Client: The target is an acyl-CoA thioesterase-like C-terminal domain-containing protein: MLRRRRRPARAARGPGSSAIADRLWLKLDPSTLGWALGQPSGKGEMRAWFGLADGRDADPLSLLLAVDALPPTAFEMGLSGWVPTIELTVHVRAKPAPGPLRVAITTRNLAGGFLEEDAEVWDSADRLVAQSRQLARARLR

The starting design is a 73-residue minibinder: HRRRLVFPIGLDDDADDDDDFDFVFRIAPLDDADPDDFDPDSNIFTVTPYRRPGGTPDDLFDALEELRERLDQ

Folding the sequences together gives this model.
């Protein structure tokens, strides 16, 4: 069992999602940024434009990044602490047209220490190209 | 009723360690396409990505690059 082999390591990065931030870009909708200003809106909503940092057009597999790339809705609901994903299912509906994606995530239910996060991804041609639902553990304070 | 495609993606090649995969992608085509002819560019499909407990989010990009390579044959 001493013979662990790894591909050449990805460049070392700080904790959290910083490595993904080097490979993608987001432009957050300012109306969903209250959490970052210390004034969460109390709404389970987060929205952003999404693209790949190297300028490639998104493909159907990029949609798996897009549905999970945004800050969690829990931040706008005023939650703090760890919000791990329990289960994620993604429906890929079409290959996106070239250009940035628009991602919207919503949470409608926070109960029993869990929340659901629903995502929609729209392409530059205004088509719905992906949908997802995840269940996450959320500690209430 | 439909067969799923399963792609375990990991950085370790130690065959004795069942926990070495960083991700498992379970893909279920939702249209009538034959799974052997699956093409993510034209098919409609469901994916259930599964991350090992303790994995980091920054590995997802690399896992998807590897998944693309496998799907390209």
């Amino acid at each position: 069992m001493l013979r662990r082999r790894r591909r050449p390591a990805r460049a070392a990065r700080g904790p959290g999602s910083s490595a993904i931030a080097d490979r993608l870009w987001l432009k957050l909708d300012p109306s969903t940024l209250g959490w970052a200003l210390g004034q969460p809106s109390g709404k389970g909503e987060m929205r952003a434009w999404f693209g790949l940092a190297d300028g490639r057009d998104a493909d159907p597999l990029s949609l798996l990044l897009a549905v999970d790339a945004l800050p969690p809705t829990a931040f706008e609901m005023g939650l703090s602490g760890w919000v791990p994903t329990i289960e994620l299912t993604v429906h890929v509906r079409a290959k996106p047209a070239p250009g940035p994606l628009r991602v919207a995530i919503t949470t409608r239910n926070l109960a029993g220490g869990f929340l659901e996060e629903d995502a929609e991804v729209w392409d530059s041609a205004d088509r719905l190209v992906a949908q997802s639902r995840q269940l996450a553990r959320a500690r209430l304070r | 009723h439909r067969r799923r495609l399963v792609f375990p993606i990991g950085l370790d090649d130690d065959a004795d360690d069942d926990d070495d995969f960083d991700f498992v992608f379970r893909i279920a085509p939702l249209d009538d396409a034959d799974p052997d002819d699956f093409d993510p560019d034209s098919n409609i499909f469901t994916v259930t990505p599964y991350r090992r407990p303790g994995g980091t989010p920054d590995d997802l990009f690399d896992a998807l690059e590897e998944l693309r390579e496998r799907l390209d044959q």

What does the site look like?

Consultant: Every structure and effect on binding here comes from computation, with no experimental measurement behind it. The binder's third strand pairs with a target strand at Val90 and Val92. The binder's helix lies across a hydrophobic patch formed by target Leu61, Leu64 and Leu65, bordered by charged target residues such as Arg23, Arg56 and Asp59.

Client: What does Val47→Ala do in the binder?

Consultant: It is predicted to be neutral, so the parent sequence stays. Like valine, alanine on the third strand touches target Leu64 and makes a backbone hydrogen bond to target Val90. Those contacts apparently need little side chain.

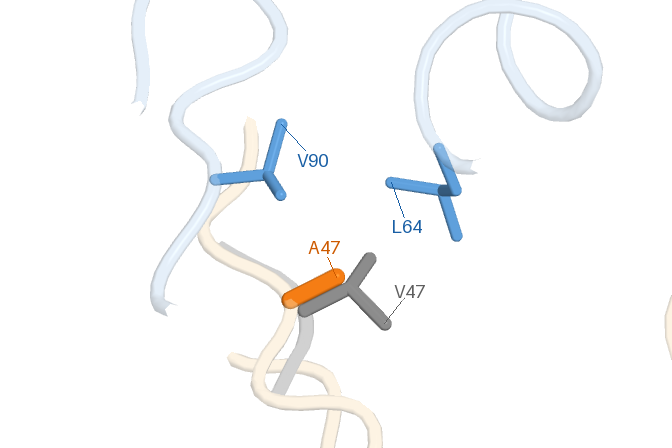
Val47→Ala beside target Leu64 and Val90, with the old side chain gray, the new one orange and target residues blue. Dashes in these pictures mark polar contacts in a single prediction; the description keeps to bonds found in a majority of the models.

Client: And Glu65→Ile?

Consultant: The modelled interaction gets much weaker. Glu65, on the binder's helix, forms a salt bridge with target Arg56, whereas isoleucine rests against target Arg23. The binder shifts, gaining some contacts but losing others, including that of its Phe45 with target Pro60. The charge pair probably helps position the helix.

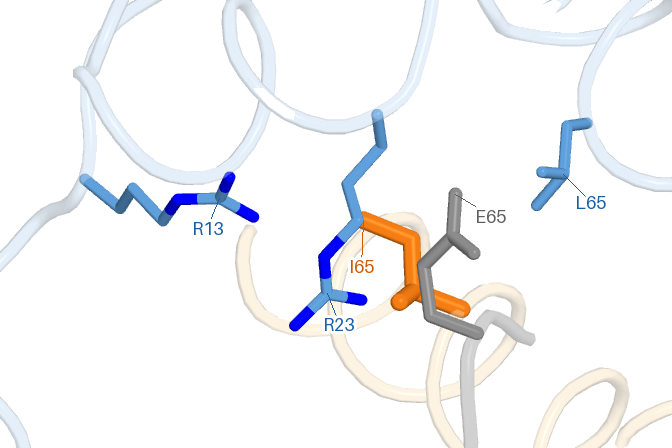
Glu65→Ile near target Arg13, Arg23 and Leu65, with the old binder superimposed on the new pose.

Client: What about Asn43→Gln + Phe45→Val + Leu60→Ser + Arg68→Ala?

Consultant: That variant ranks far worse and has no reliable placement on the target. In the parent sequence, Phe45 contacts target Pro60 and Val92, Leu60 meets target Leu65, and Arg68 engages target Asp59, Leu61 and Ser62, while Asn43 is peripheral. Trimming strand and helix together plausibly removes too much, though no single mutation can be blamed.

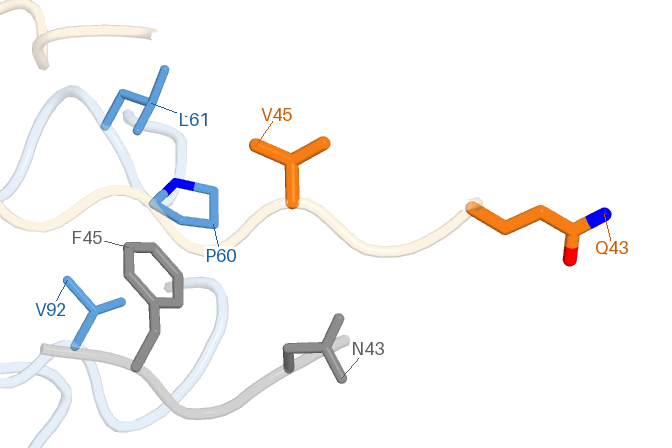
Phe45→Val and Asn43→Gln, overlaid on the earlier pose, near target Pro60, Leu61 and Val92.

Client: How does Leu11→His + Asp16→Asn + Asp62→Phe + Leu71→Val fare?

Consultant: It is predicted to be strongly deleterious. The loop positions, 11 and 16, have little or no target contact. On the helix, Phe62 leans on target Arg23 but cannot replace the aspartate's salt bridges to target Arg10 and Arg23, and the shorter Val71 loses target Leu61. The pose shifts, and the helix mutations seem the likelier cause.

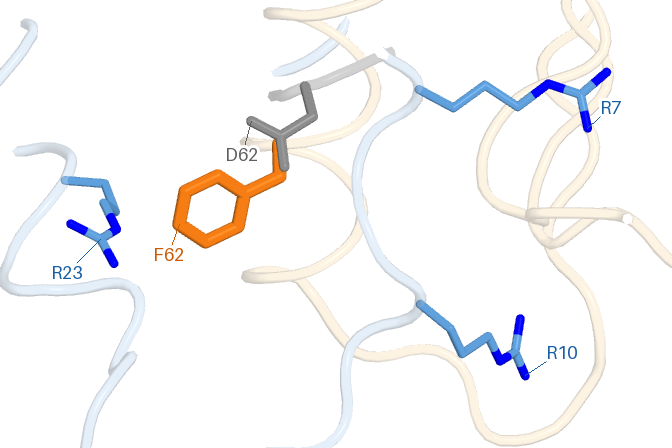
Asp62→Phe with target Arg7, Arg10 and Arg23.

Client: And Phe45→Leu alone?

Consultant: It is predicted to weaken binding greatly. Phe45 sits against target Pro60 and Val92 while its backbone pairs with that valine, and with leucine no dependable pose emerges. Since leucine is also hydrophobic, the ring's size and flat shape probably matter.

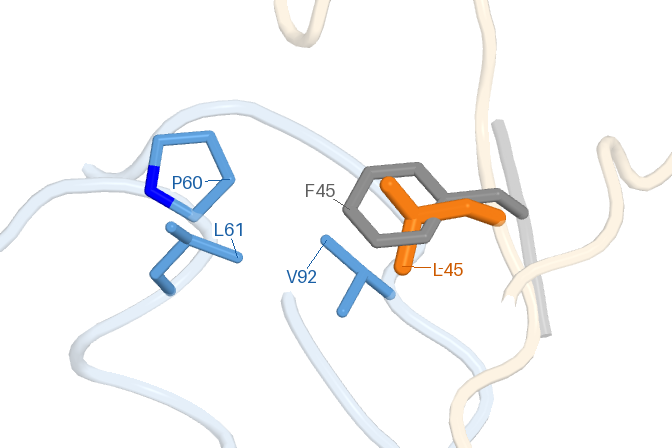
Phe45→Leu with target Pro60, Leu61 and Val92.

Client: What happens with Gly55→Lys?

Consultant: It is predicted to be beneficial, and this variant becomes the parent sequence. Neither residue at this loop position makes a lasting target contact, so the contacts do not explain the gain.

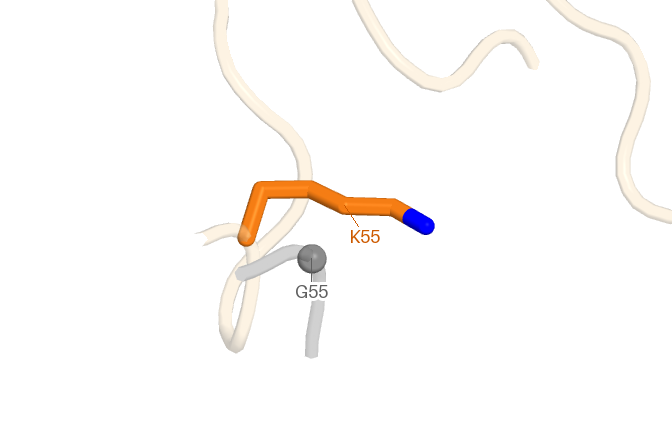
Gly55→Lys, with no target residue near enough to show.

Client: What about Pro29→Leu + Ile44→Pro + Pro49→Ile + Tyr50→His?

Consultant: The modelled interaction gets stronger, and all four mutations join Lys55 in the parent sequence. Ile49 keeps proline's contact with target Leu88, adds a backbone hydrogen bond to it, and reaches target Leu64. Nearby, binder Arg51 gains a backbone bond to target Ile86, while binder Val47 and Thr48 settle against target Val90 and Glu87, respectively.

Proline has no amide hydrogen to donate, so replacing it at 49 plausibly lets the strand pairing extend, although that mutation is not isolated. Of the others, Pro44 retains contact with target Arg93, His50 grazes target Ile86, and Leu29 stays off the interface.

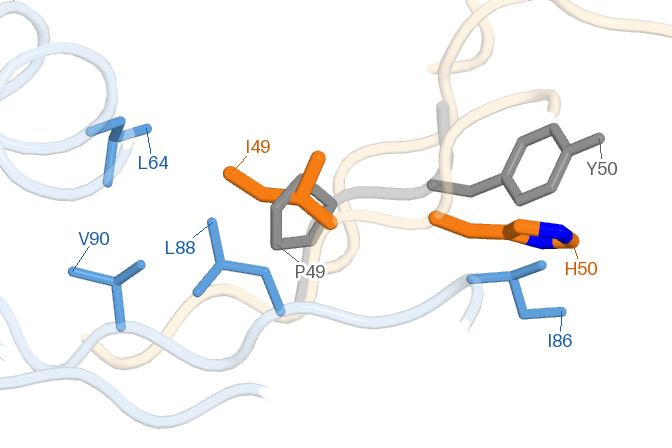
Pro49→Ile and Tyr50→His with target Leu64, Ile86, Leu88 and Val90.

Client: How about Phe25→Met + Pro44→Asp + Val47→Phe + Leu67→Ile?

Consultant: It ranks far worse, with no trustworthy pose. In the parent sequence, Val47 fits against target Leu64 and Val90, where a ring might crowd the paired strands. The other mutations could also contribute, since Pro44 contacts target Arg93, Leu67 contacts target Leu61, and Phe25 brushes target Leu64.

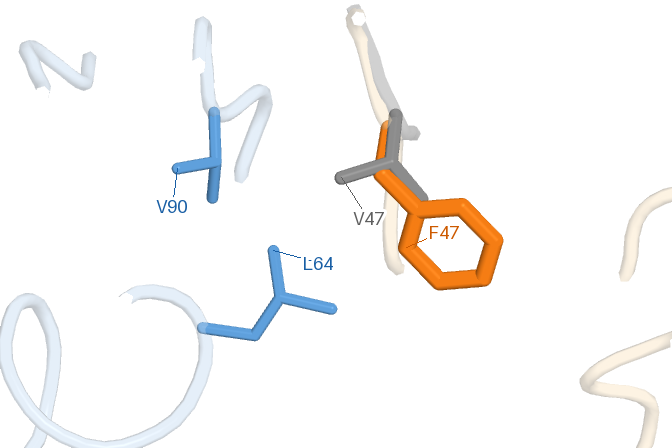
Val47→Phe with target Leu64 and Val90.

Client: What does Asp41→Thr do?

Consultant: It is predicted to weaken binding. Threonine in this loop still touches target Lys95 and adds target Pro60, but the salt bridge to that lysine disappears, as does binder Val47's packing against target Val90. The negative charge seems worth more than the added contact.

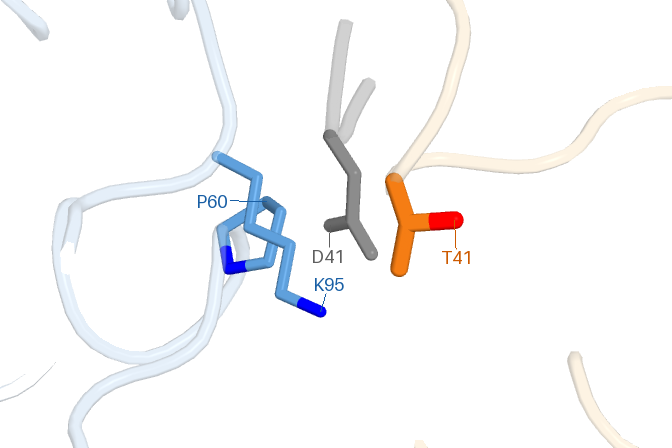
Asp41→Thr with target Pro60 and Lys95.

Client: And Phe45→Trp + Pro53→Ala + Phe61→His + Arg68→Leu?

Consultant: The modelled interaction is much weaker. Trp45 keeps the backbone bond to target Val92 but trades target Pro60 for Leu61 and Leu64. His61 loses the phenylalanine's packing with target Arg23 and Leu65, and Ala53 loses a faint contact with target Ile86. Leu68 lies on the leucine patch, giving up polar bonds to target Asp59 and Ser62.

The pose moves, and a salt bridge between binder Arg51 and target Asp68 breaks. The new hydrophobic contacts apparently cannot offset these combined losses.

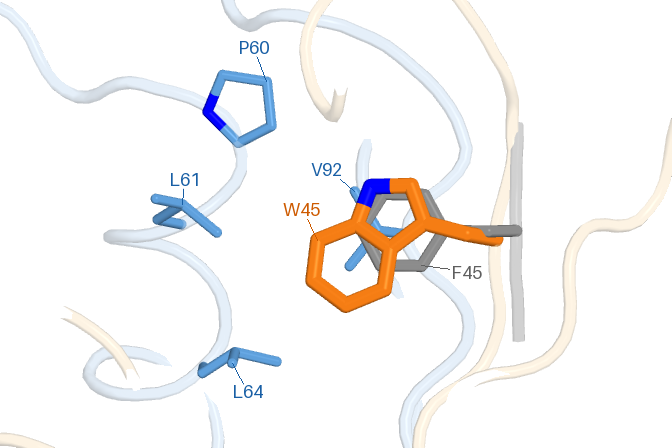
Phe45→Trp with target Pro60, Leu61, Leu64 and Val92.

Client: What about Val47→Ala + Arg51→Glu + Phe61→Ile + Leu64→Phe?

Consultant: That is predicted to be strongly deleterious. Glu51 keeps the backbone bond to target Ile86 but loses the salt bridge with target Asp68, which it could repel. Ile61 still meets target Arg23 and Leu65, adding Ile20, and binder Phe64 still covers target Leu64 and Leu65.

Elsewhere, binder Ile49, Glu65 and Leu67 lose their respective contacts with target Leu64, Arg56 and Leu61. The charge reversal or altered helix packing may be responsible, since Ala47 alone is neutral in the starting design.

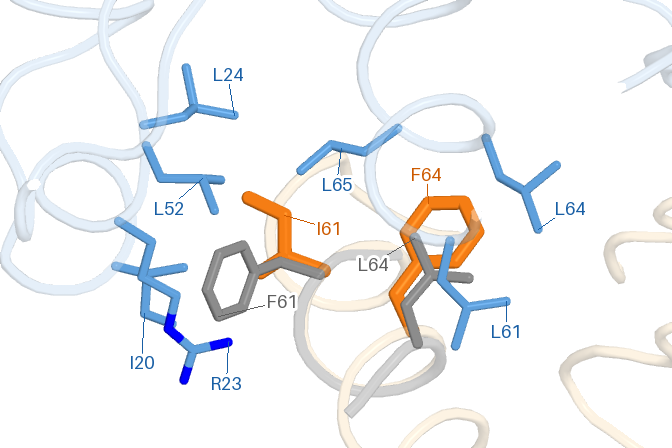
Phe61→Ile and Leu64→Phe amid target residues including Ile20, Arg23, Leu61, Leu64 and Leu65.

Client: How does Asp13→Pro fare?

Consultant: It ranks about the same and is not carried forward. Neither residue holds a target contact from this loop, which fits the lack of effect.

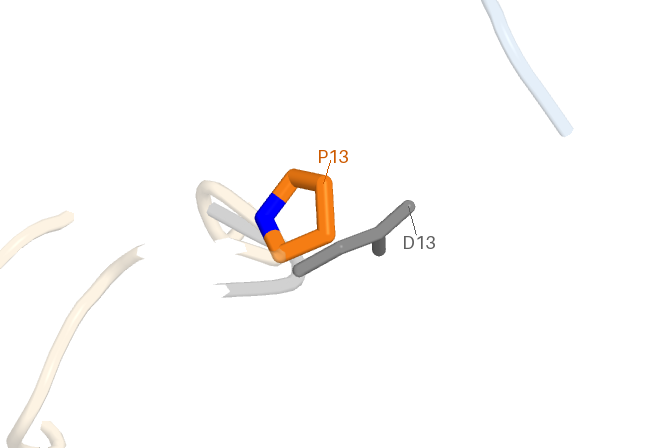
Asp13→Pro, with the old binder superimposed on the new pose and no target residue close enough to show.

Client: And Val47→Thr + Arg51→Asp + Leu60→Ile + Leu67→Phe?

Consultant: It is predicted to weaken binding sharply, and its placement is uncertain. Aspartate cannot reproduce Arg51's salt bridge with target Asp68, and threonine brings a hydroxyl to a position facing target Leu64 and Val90. The helix mutations reshape side chains that meet target Leu65, Asp68 and Leu61. Any of these could contribute.

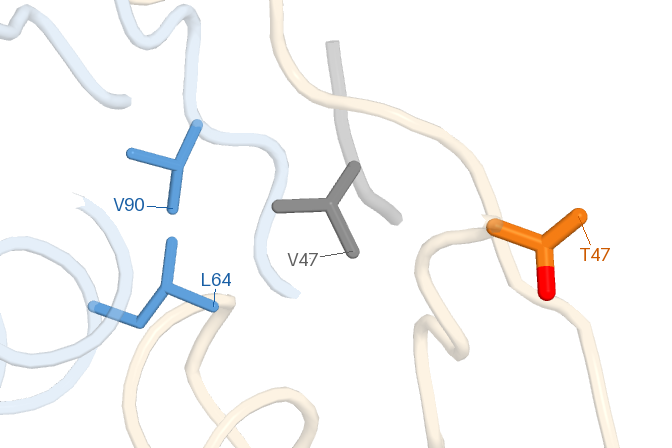
Val47→Thr, overlaid on the earlier pose, beside target Leu64 and Val90.

Client: What happens with Phe45→Lys + Leu64→Lys + Leu67→Glu + Arg68→Asn?

Consultant: It ranks far worse, and no convincing complex emerges. Charges replace binder side chains that cover target Pro60, Val92 and the leucine patch, and burying unpaired charge is generally costly. Asn68 also lacks the charge that pairs with target Asp59. Losing Phe45 might suffice, given the result with leucine there.

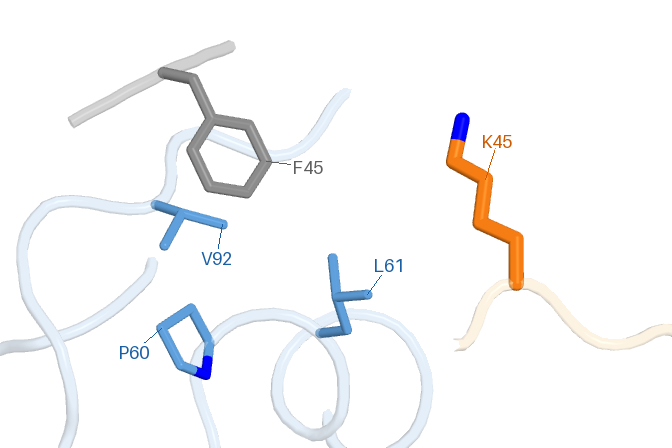
Phe45→Lys, overlaid on the earlier pose, near target Pro60, Leu61 and Val92.

Client: What does Asp58→Ser do?

Consultant: It is predicted to be neutral, so Asp58 stays. In the parent sequence, this helix residue lies against target Arg23, with a salt bridge and a backbone hydrogen bond to it. Serine only skims target Ala19, Ile20 and Arg23. Binder Asp62 also pairs with that arginine, which may make the loss tolerable.

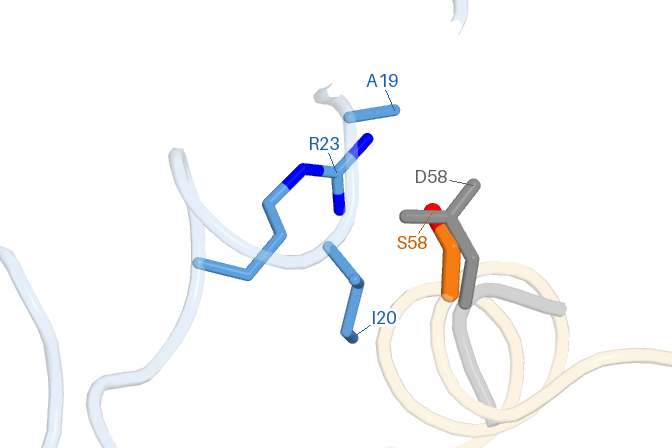
Asp58→Ser with target Ala19, Ile20 and Arg23.

Client: And Val47→Ala alone, in the current parent sequence?

Consultant: The modelled interaction is essentially unchanged, and valine is retained. Alanine gives up packing against target Val90 but keeps the backbone bond to it and the contact with target Leu64. Backbone pairing again seems to matter more here than side-chain bulk.

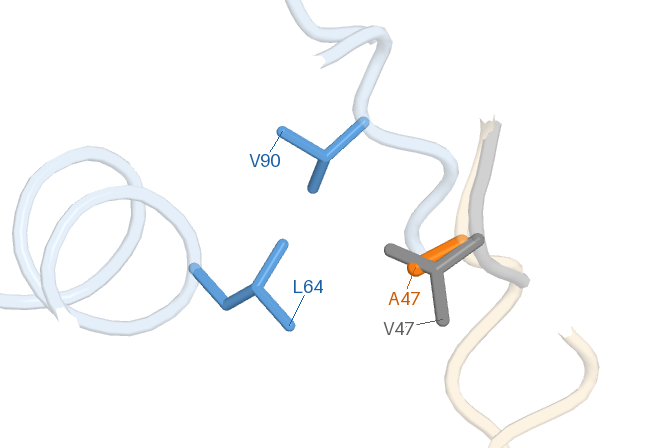
Val47→Ala with target Leu64 and Val90.

Client: How about Val47→Tyr + Asp58→Asn + Leu60→Asn + Asp62→Gln?

Consultant: It is predicted to be strongly deleterious. Tyr47 preserves valine's contacts, and binder Thr48 gains a hydrogen bond to target Thr89, but binder Ile49 loses target Leu64. Asn60 scarcely reaches target Leu65 and Asp68, where leucine sits closely. Neither Asn58 nor Gln62 can form a salt bridge with target Arg23. Removing both acids may cost more than removing one, though that cannot be separated from the packing changes.

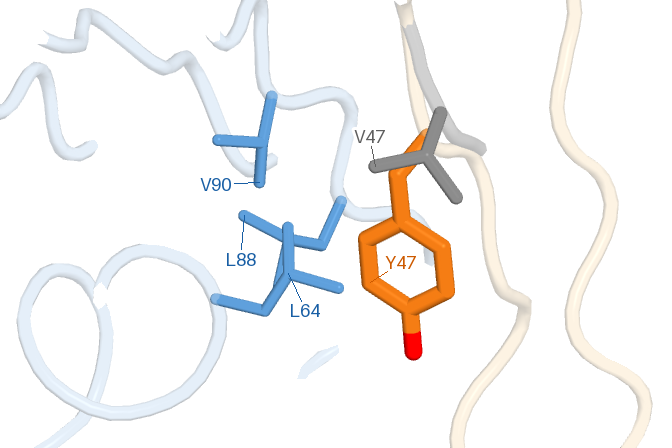
Val47→Tyr with target Leu64, Leu88 and Val90.

Client: Which design comes out best overall?

Consultant: The one carrying Pro29→Leu + Ile44→Pro + Pro49→Ile + Tyr50→His + Gly55→Lys. It ranks far better than the start, and its interface is predicted with confidence.

Its sequence is: HRRRLVFPIGLDDDADDDDDFDFVFRIALLDDADPDDFDPDSNPFTVTIHRRPGKTPDDLFDALEELRERLDQ

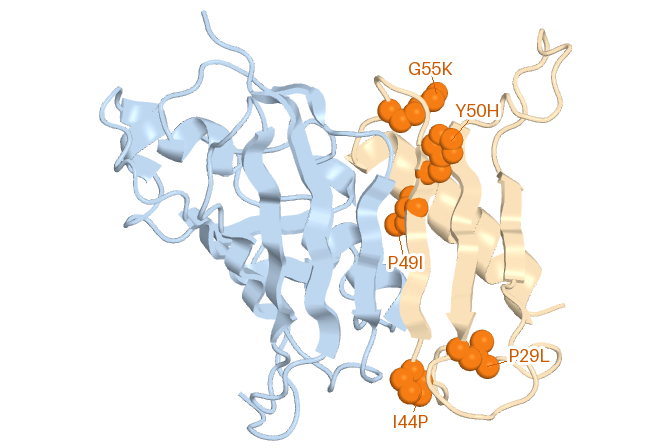
The whole final complex, with the target pale blue, the binder pale orange and side chains that differ from the start as orange spheres.

Client: So what does this target want from a binder?

Consultant: The predictions favor a strand whose backbone pairs along target Ile86 to Val92. On that binder strand, they favor phenylalanine at 45, a small hydrophobic residue such as valine or alanine at 47, and probably isoleucine over proline at 49. Beside it, binder Leu60, Phe61, Leu64, Leu67 and Leu71 cover the target's leucine patch, although the evidence for them comes from combined mutations.

Around that core, the predictions favor complementary charges, most clearly binder Glu65 with target Arg56 and binder Asp41 with target Lys95. Less direct evidence supports binder Arg51, Asp62 and Arg68 opposite target Asp68, Arg23 and Asp59, respectively. Binder Lys55 is favored without an evident contact.

The changes to avoid are replacing the ring at 45, removing those charge pairs, putting polar residues over the leucine patch, and interrupting the paired strand with proline.